# Design review of a minibinder against a LuxR-related regulator

The target was a LuxR C-terminal-related transcriptional regulator from Streptomycetaceae, and the sequence used may represent a single domain. The site was a largely helical, nonpolar surface that took in the end of the chain.

Target sequence: MTAPDVLSPTDRRLLSLLVAGVSDKTIASQMQRSRRTLQRRIQRLMERSDAATRMQLAWHAARHGWL

Starting minibinder, 83 residues: NNEGTKGMTPEEIARDLDILLGYIEALVRVARQTTDPDTLRALAKQVRIAKSNFRKKYGGRFPSVLQAIDDAYEEIQRILAAV

Backbone model:
């Protein structure tokens, strides 16, 4: 077994909110982060999953234990 | 040829449907992990949007995929009713 690709608790919460369709503005407020910091974390999740879209990110998350 | 899939190869269609089904799975998984009614309503809304987009793109094609979308909506509504 390869080691699971593990998300931090912060990134798991971010991902759950993204999947639920919560706006970036609302996510930033709820997580008490700047929108710039939030978008950087989203970009890193997109890169780690090779996702071109947020739907592809959610697809990856469902298939790889990120949720 | 349906207008919503003009120019798509069979392989591109298969990938599009697989991504959609995985996305639908993600919505249900998040729904099963929360008791927040606002989040559950948002998730149900995302399924309705996905259904509308699917119907627009594929019409009556791929009824098993449409069924999977409808099943996801029903599951999220069941969870919402229980909170």
């Amino acid at each position: 077994m390869t080691a699971p690709d593990v998300l931090s608790p912060t990134d798991r919460r971010l991902l759950s909110l993204l999947v639920a369709g919560v706006s970036d503005k609302t996510i930033a407020s709820q997580m008490q982060r700047s929108r710039r910091t939030l978008q950087r974390r989203i970009q890193r999740l997109m890169e780690r999953s090779d996702a071109a879209t947020r739907m592809q990110l959610a697809w990856h998350a469902a298939r790889h234990g990120w949720l | 040829n349906n207008e919503g899939t003009k120019g798509m190869t069979p392989e591109e269609i298969a990938r599009d449907l697989d991504i959609l089904l995985g996305y639908i799975e993600a919505l249900v998984r998040v729904a099963r992990q929360t008791t927040d009614p606002d989040t559950l309503r948002a998730l149900a809304k995302q399924v309705r949007i996905a259904k509308s987009n699917f119907r627009k793109k594929y019409g009556g094609r791929f009824p098993s995929v449409l069924q999977a979308i409808d099943d996801a909506y029903e599951e999220i509504q069941r969870i919402l009713a229980a909170v």

At the outset, binder helix 1 lay across target Ser16, Val19, Met55, Gln56, Ala58, Trp59, Ala62, Arg63 and Leu67, while helix 2 met target Ala20 and Gly21. All structures and outcomes here were computed, and experiments might show something different. Each step was made on the incumbent, the best design up to that point, and compared with it.

1. Gln46Leu replaced a helix 2 glutamine that rested on target Gly21. The change was predicted to be strongly deleterious and was dropped. Leucine only grazed target Val19, Ala20 and Gly21, while binder Arg29 lost target Leu67 and binder Val30 lost target Ser16. A polar side chain may suit this loop edge better.

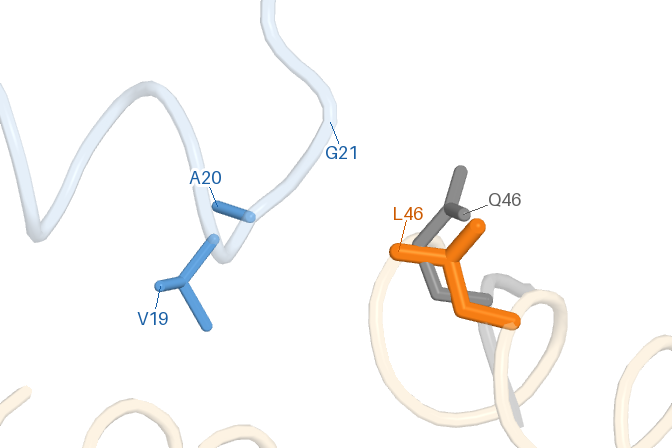
Gln46Leu beside target Val19, Ala20 and Gly21, with the old side chain gray, the new one orange and target residues blue. Here and below, any dashes link polar atoms that lie close in one sampled model; the discussion ignores those that don't recur across predictions.

2. Ser52Arg altered a helix 2 residue with no stable target contact. It was predicted to be neutral and was not kept. Arginine found no lasting partner either, which probably explained the indifference, although binder Glu25 gained contact with target Ala62.

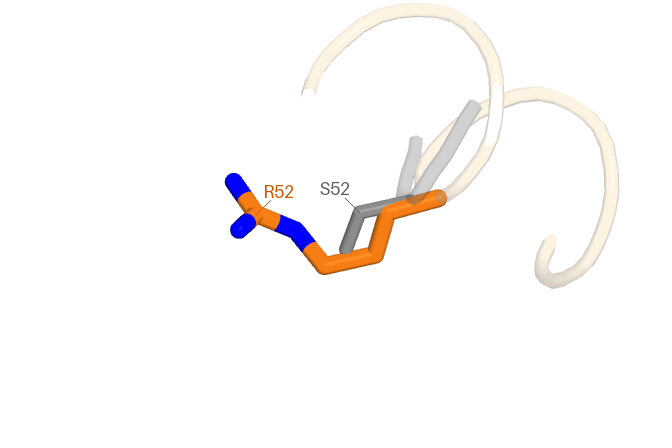
Ser52Arg, with no target residue near enough to draw.

3. Tyr23Trp enlarged the helix 1 ring that lay against target Met55 and Ala58. The variant was a far poorer predicted binder and was discarded. Tryptophan touched the same residues, so the contacts did not explain the loss.

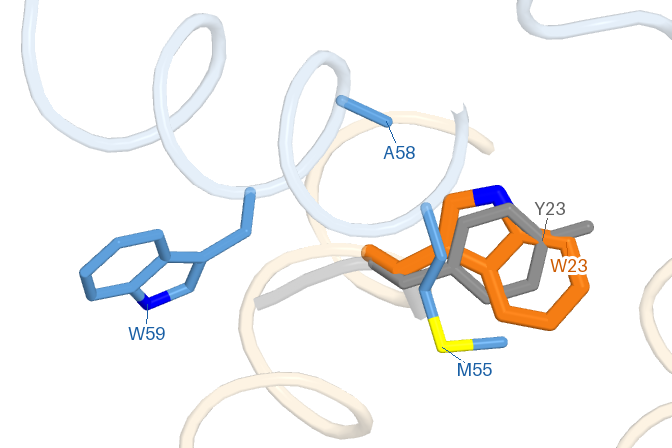
Tyr23Trp with target Met55, Ala58 and Trp59.

4. Ile19Phe + Tyr23Lys changed the isoleucine against target Met55, Gln56 and Trp59 and the tyrosine against Met55 and Ala58. The pair was predicted to be severely damaging, and the incumbent stayed. The variant could not be placed reliably, perhaps because nonpolar packing around target Met55 was disrupted.

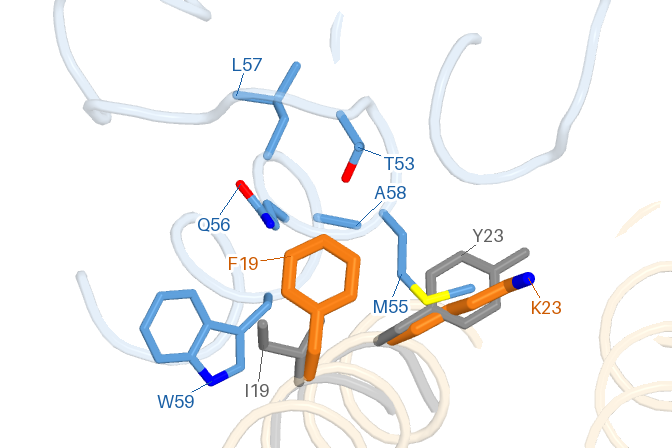
Ile19Phe + Tyr23Lys overlaid on the earlier design's pose, near target Met55, Gln56, Ala58 and Trp59.

5. Ala26Trp + Leu27Val altered helix 1 neighbors that touched target Ala58 and Val19, respectively. The result was a much poorer predicted binder and was set aside. No dependable binding arrangement emerged. Tryptophan may have been too bulky, but its effect was not separated from that of the shorter valine.

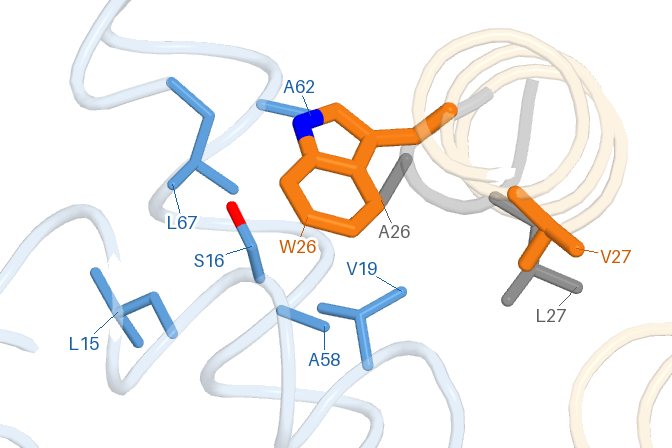
Ala26Trp + Leu27Val among target Ser16, Val19, Ala58, Ala62 and Leu67.

6. Asp18Gln + Ala26Trp combined the same tryptophan, opposite target Ala58, with replacement of an aspartate that hydrogen-bonded to target Trp59 and formed a salt bridge with Arg63. This was predicted to be highly deleterious and was dropped. The binder's position became uncertain. Crowding, loss of the charge or both could have been responsible.

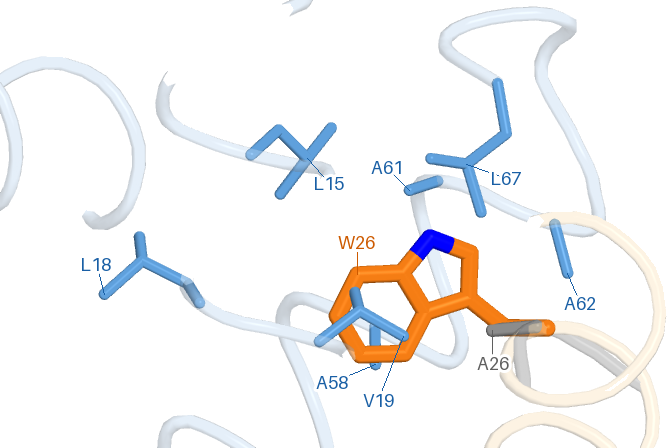
Ala26Trp superimposed on the earlier design's pose, near target Val19, Ala58, Ala61, Ala62 and Leu67.

7. Lys45Arg exchanged a helix 2 lysine that had no persistent partner on the target. The change was predicted to be tolerated, with no clear gain, so the incumbent remained. Arginine kept the charge and likewise stayed off the interface, a likely reason it mattered little. Binder Glu25 again picked up target Ala62.

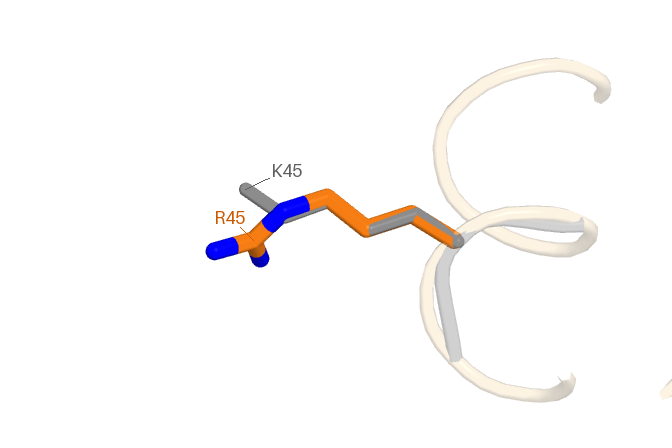
Lys45Arg, with no target residue within drawing distance.

8. Ala26Ile put a branched side chain in place of the methyl group on target Ala58. It was predicted to be strongly damaging and was rejected. Isoleucine reached target Val19, Ala58, Ala61, Ala62 and Leu67, but binder Asp18 and Glu25 lost their salt bridges to target Arg63. Binder Arg29 also moved its hydrogen bond from the backbone of target Ala62 to that of Leu67. The added bulk probably displaced the helix, buying local packing at the cost of polar contacts.

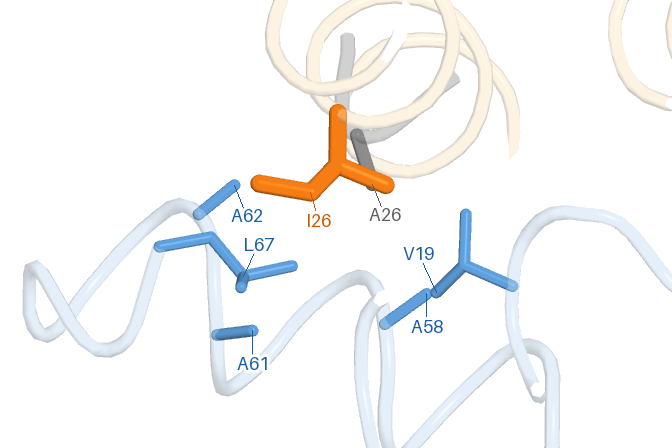
Ala26Ile with target Val19, Ala58, Ala61, Ala62 and Leu67.

9. Ile19Phe, now alone, replaced the residue lying on target Met55, Gln56 and Trp59. This made a far poorer predicted binder, which was not retained. Phenylalanine kept Gln56 and Trp59 but lost Met55, suggesting that a flat ring fitted here less well than a branched aliphatic group.

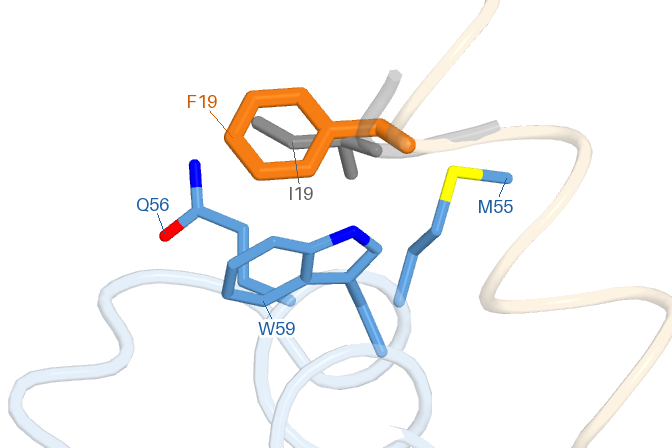
Ile19Phe beside target Met55, Gln56 and Trp59.

10. Glu25Trp + Arg29Phe replaced a glutamate paired with target Arg63 and an arginine that hydrogen-bonded to the target Ala62 backbone and touched Leu67. Together they were predicted to be very deleterious and were discarded. Tryptophan rested on Ala62 and phenylalanine on Leu67, without the salt bridge or hydrogen bond. Aromatic packing apparently did not replace those polar links, though neither change was tested alone.

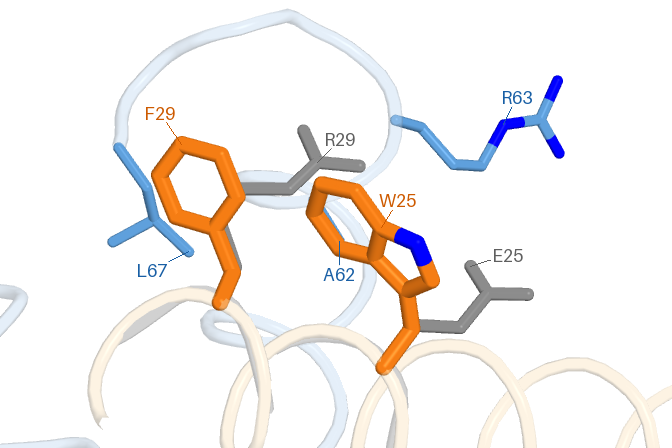
Glu25Trp + Arg29Phe with target Ala62, Arg63 and Leu67.

11. Gly22Val added a side chain where helix 1 only brushed target Ala58, Trp59, Ala62 and Arg63. The change was predicted to be severely damaging and was dropped. Valine contacted Trp59, but the salt bridges to Arg63 disappeared and binder Ile19 lost target Gln56. Glycine had probably allowed the helix to approach closely, so its sparse contacts need not have meant spare room.

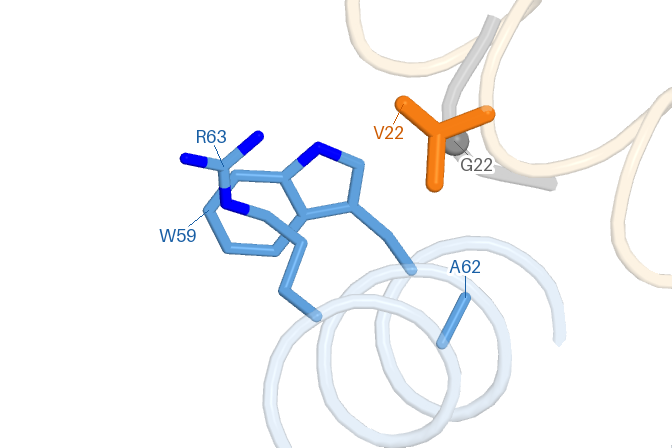
Gly22Val facing target Trp59, Ala62 and Arg63.

12. Asp18Glu lengthened the acid that engaged target Trp59 and Arg63. The variant was a poorer predicted binder, and the incumbent stood. Glutamate lay against Trp59 without the hydrogen bond, and neither it nor binder Glu25 paired with Arg63. New packing elsewhere, including binder Arg15 on Trp59, did not compensate. The reach of the carboxylate seemed to matter even with its charge preserved.

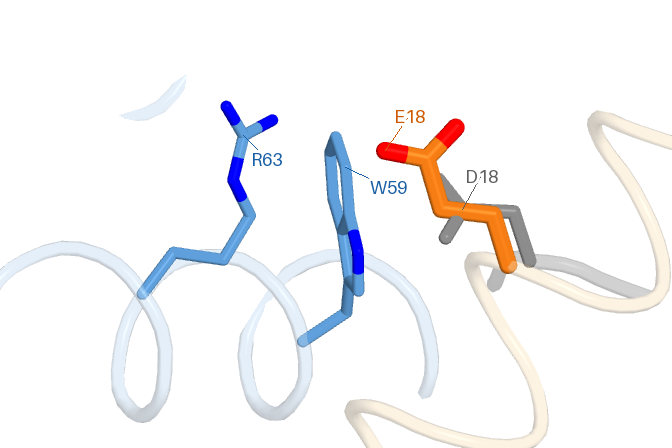
Asp18Glu with target Trp59 and Arg63.

13. Asp18Gln + Ala42Asp neutralized the partner of target Trp59 and Arg63 and put an acid where helix 2 lightly met target Ala20. The combination was predicted to be strongly deleterious and was rejected. No reliable complex was obtained. Removing a salt bridge and placing charge beside a nonpolar residue were both plausible causes.

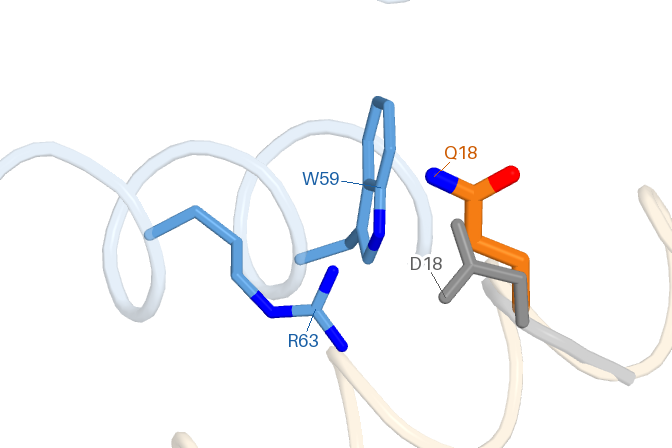
Asp18Gln laid onto the earlier design's pose, beside target Trp59 and Arg63.

14. Ile19Pro substituted the helix 1 residue contacting target Met55, Gln56 and Trp59. It gave a much poorer predicted binder and was not kept. The binding geometry was unresolved. Proline lacks a backbone amide hydrogen and may have distorted the helix as well as removing isoleucine's packing.

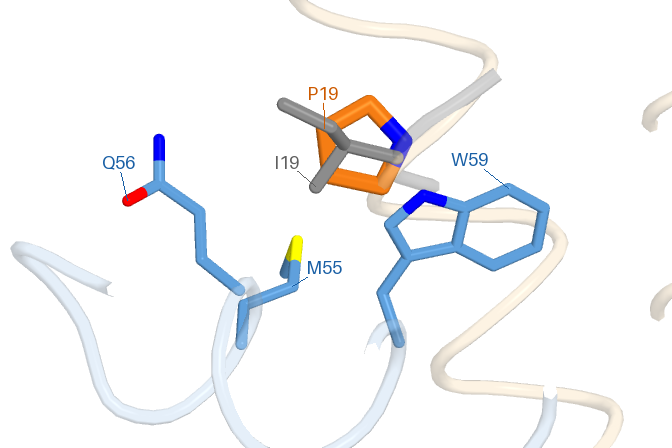
Ile19Pro near target Met55, Gln56 and Trp59.

15. Ala26His + Leu27Ile changed the residues resting on target Ala58 and Val19, respectively. The pair was predicted to be highly damaging and was dropped. The variant had no trustworthy placement. This agreed with limited room at binder position 26, although a contribution from Leu27Ile could not be excluded.

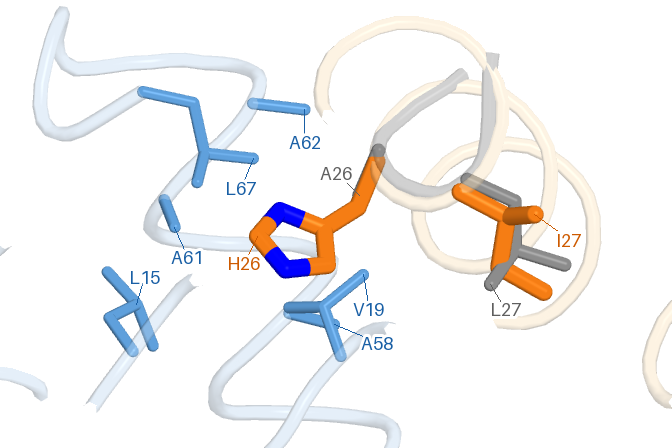
Ala26His + Leu27Ile overlaid on the earlier design's pose, among target Val19, Ala58, Ala61, Ala62 and Leu67.

16. Tyr23Ile removed the ring that covered target Met55 and Ala58. It was predicted to be severely deleterious, leaving the incumbent in place. Where the binder sat became unclear. Since tryptophan had also fared badly, the position seemed to depend on tyrosine's particular shape or hydroxyl more than on hydrophobicity alone.

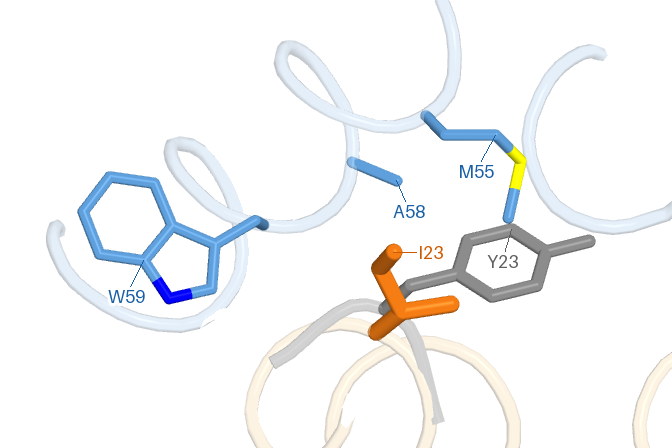
Tyr23Ile with target Met55, Ala58 and Trp59.

17. Thr39Leu replaced a helix 2 threonine in marginal contact with target Ala20. The change was predicted to be beneficial and was carried forward in a new incumbent. Leucine lightly touched target Leu17, Ala20 and Val22, while binder Gln46 gained target Ala20 and binder Glu25 gained target Ala62. A longer nonpolar side chain plausibly suited this hydrophobic rim, though such faint contacts offered only a partial explanation.

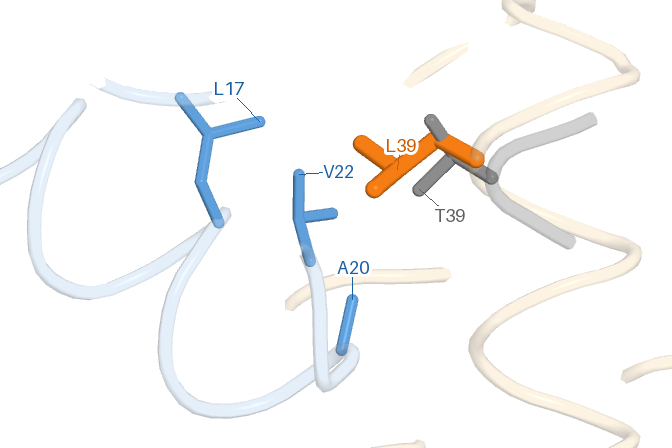
Thr39Leu beside target Leu17, Ala20 and Val22.

18. Asp18His + Tyr23Leu altered the aspartate bonded to target Trp59 and Arg63 and the tyrosine on target Met55 and Ala58. Against the new incumbent, this was a far poorer predicted binder and was discarded. Histidine touched and hydrogen-bonded to Trp59 but made no salt bridge, and leucine reached only Met55. Either loss could have contributed.

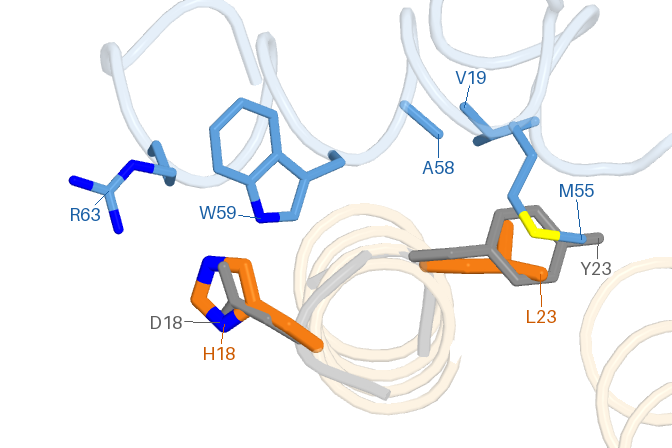
Asp18His + Tyr23Leu with target Val19, Met55, Ala58, Trp59 and Arg63.

19. Arg29Lys + Val47Ala changed an arginine that lay against target Ala62 and Leu67 and hydrogen-bonded to the Ala62 backbone, along with a helix 2 valine lacking stable target contact. The pair was predicted to be advantageous and was kept. Lysine preserved the hydrogen bond and the Leu67 contact, while alanine remained off the interface. Binder Tyr23 gained a hydrogen bond to the backbone of target Val19, and binder Ala26 and Leu43 now touched that valine. Binder positions 25 and 29 gave up their packing against Ala62. The helices may have settled toward Val19, but neither change could be credited alone.

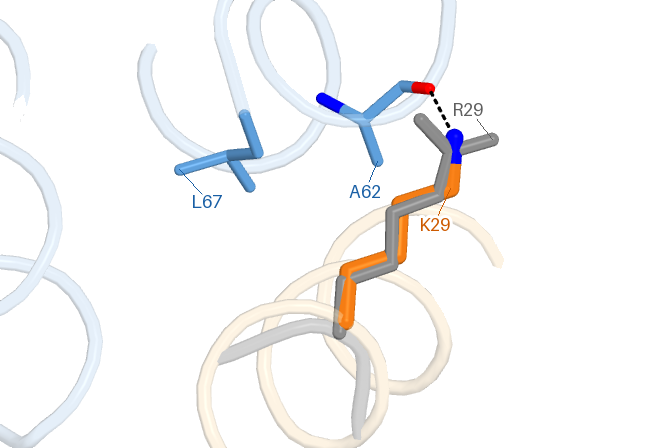
Arg29Lys with target Ala62 and Leu67.

The best design overall carried Arg29Lys + Thr39Leu + Val47Ala. It was a far better predicted binder than the start, and its interface was modelled with confidence.

Final sequence: NNEGTKGMTPEEIARDLDILLGYIEALVKVARQTTDPDLLRALAKQARIAKSNFRKKYGGRFPSVLQAIDDAYEEIQRILAAV

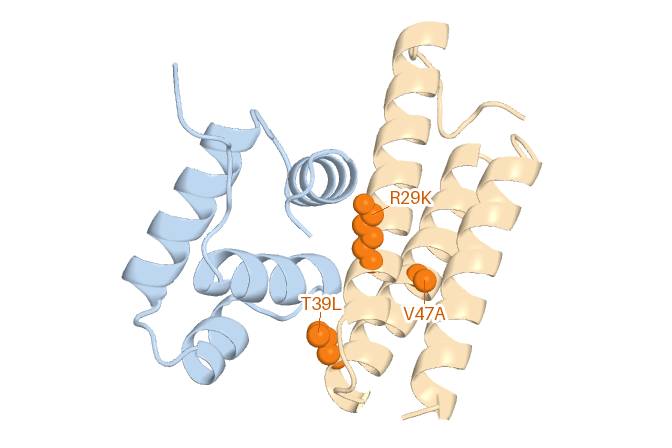
The whole final complex, with the target pale blue, the binder pale orange and side chains that differ from the start as orange spheres.

For this target, the predictions favored a close-fitting helix 1 with a nonpolar center. Binder Ile19 supplied a branched aliphatic group for target Met55, Gln56 and Trp59, and binder Tyr23 combined packing on target Met55 and Ala58 with a hydrogen bond to the Val19 backbone. Aliphatic binder residues Leu27, Val30 and Leu43 gathered around target Val19, and binder positions 22 and 26 did best as glycine and alanine.

Around that center, the favored binder had a short acid at position 18 for target Trp59 and Arg63, another acid at 25 for Arg63, and a flexible hydrogen-bond donor at 29 for the target Ala62 backbone. On helix 2 it had leucine at 39 and glutamine at 46, while arginine at 45 or 52 made little difference. The predictions argued against bulk at 22 or 26, phenylalanine or proline at 19, replacing Tyr23, and any gain in packing that cost the salt bridges to target Arg63.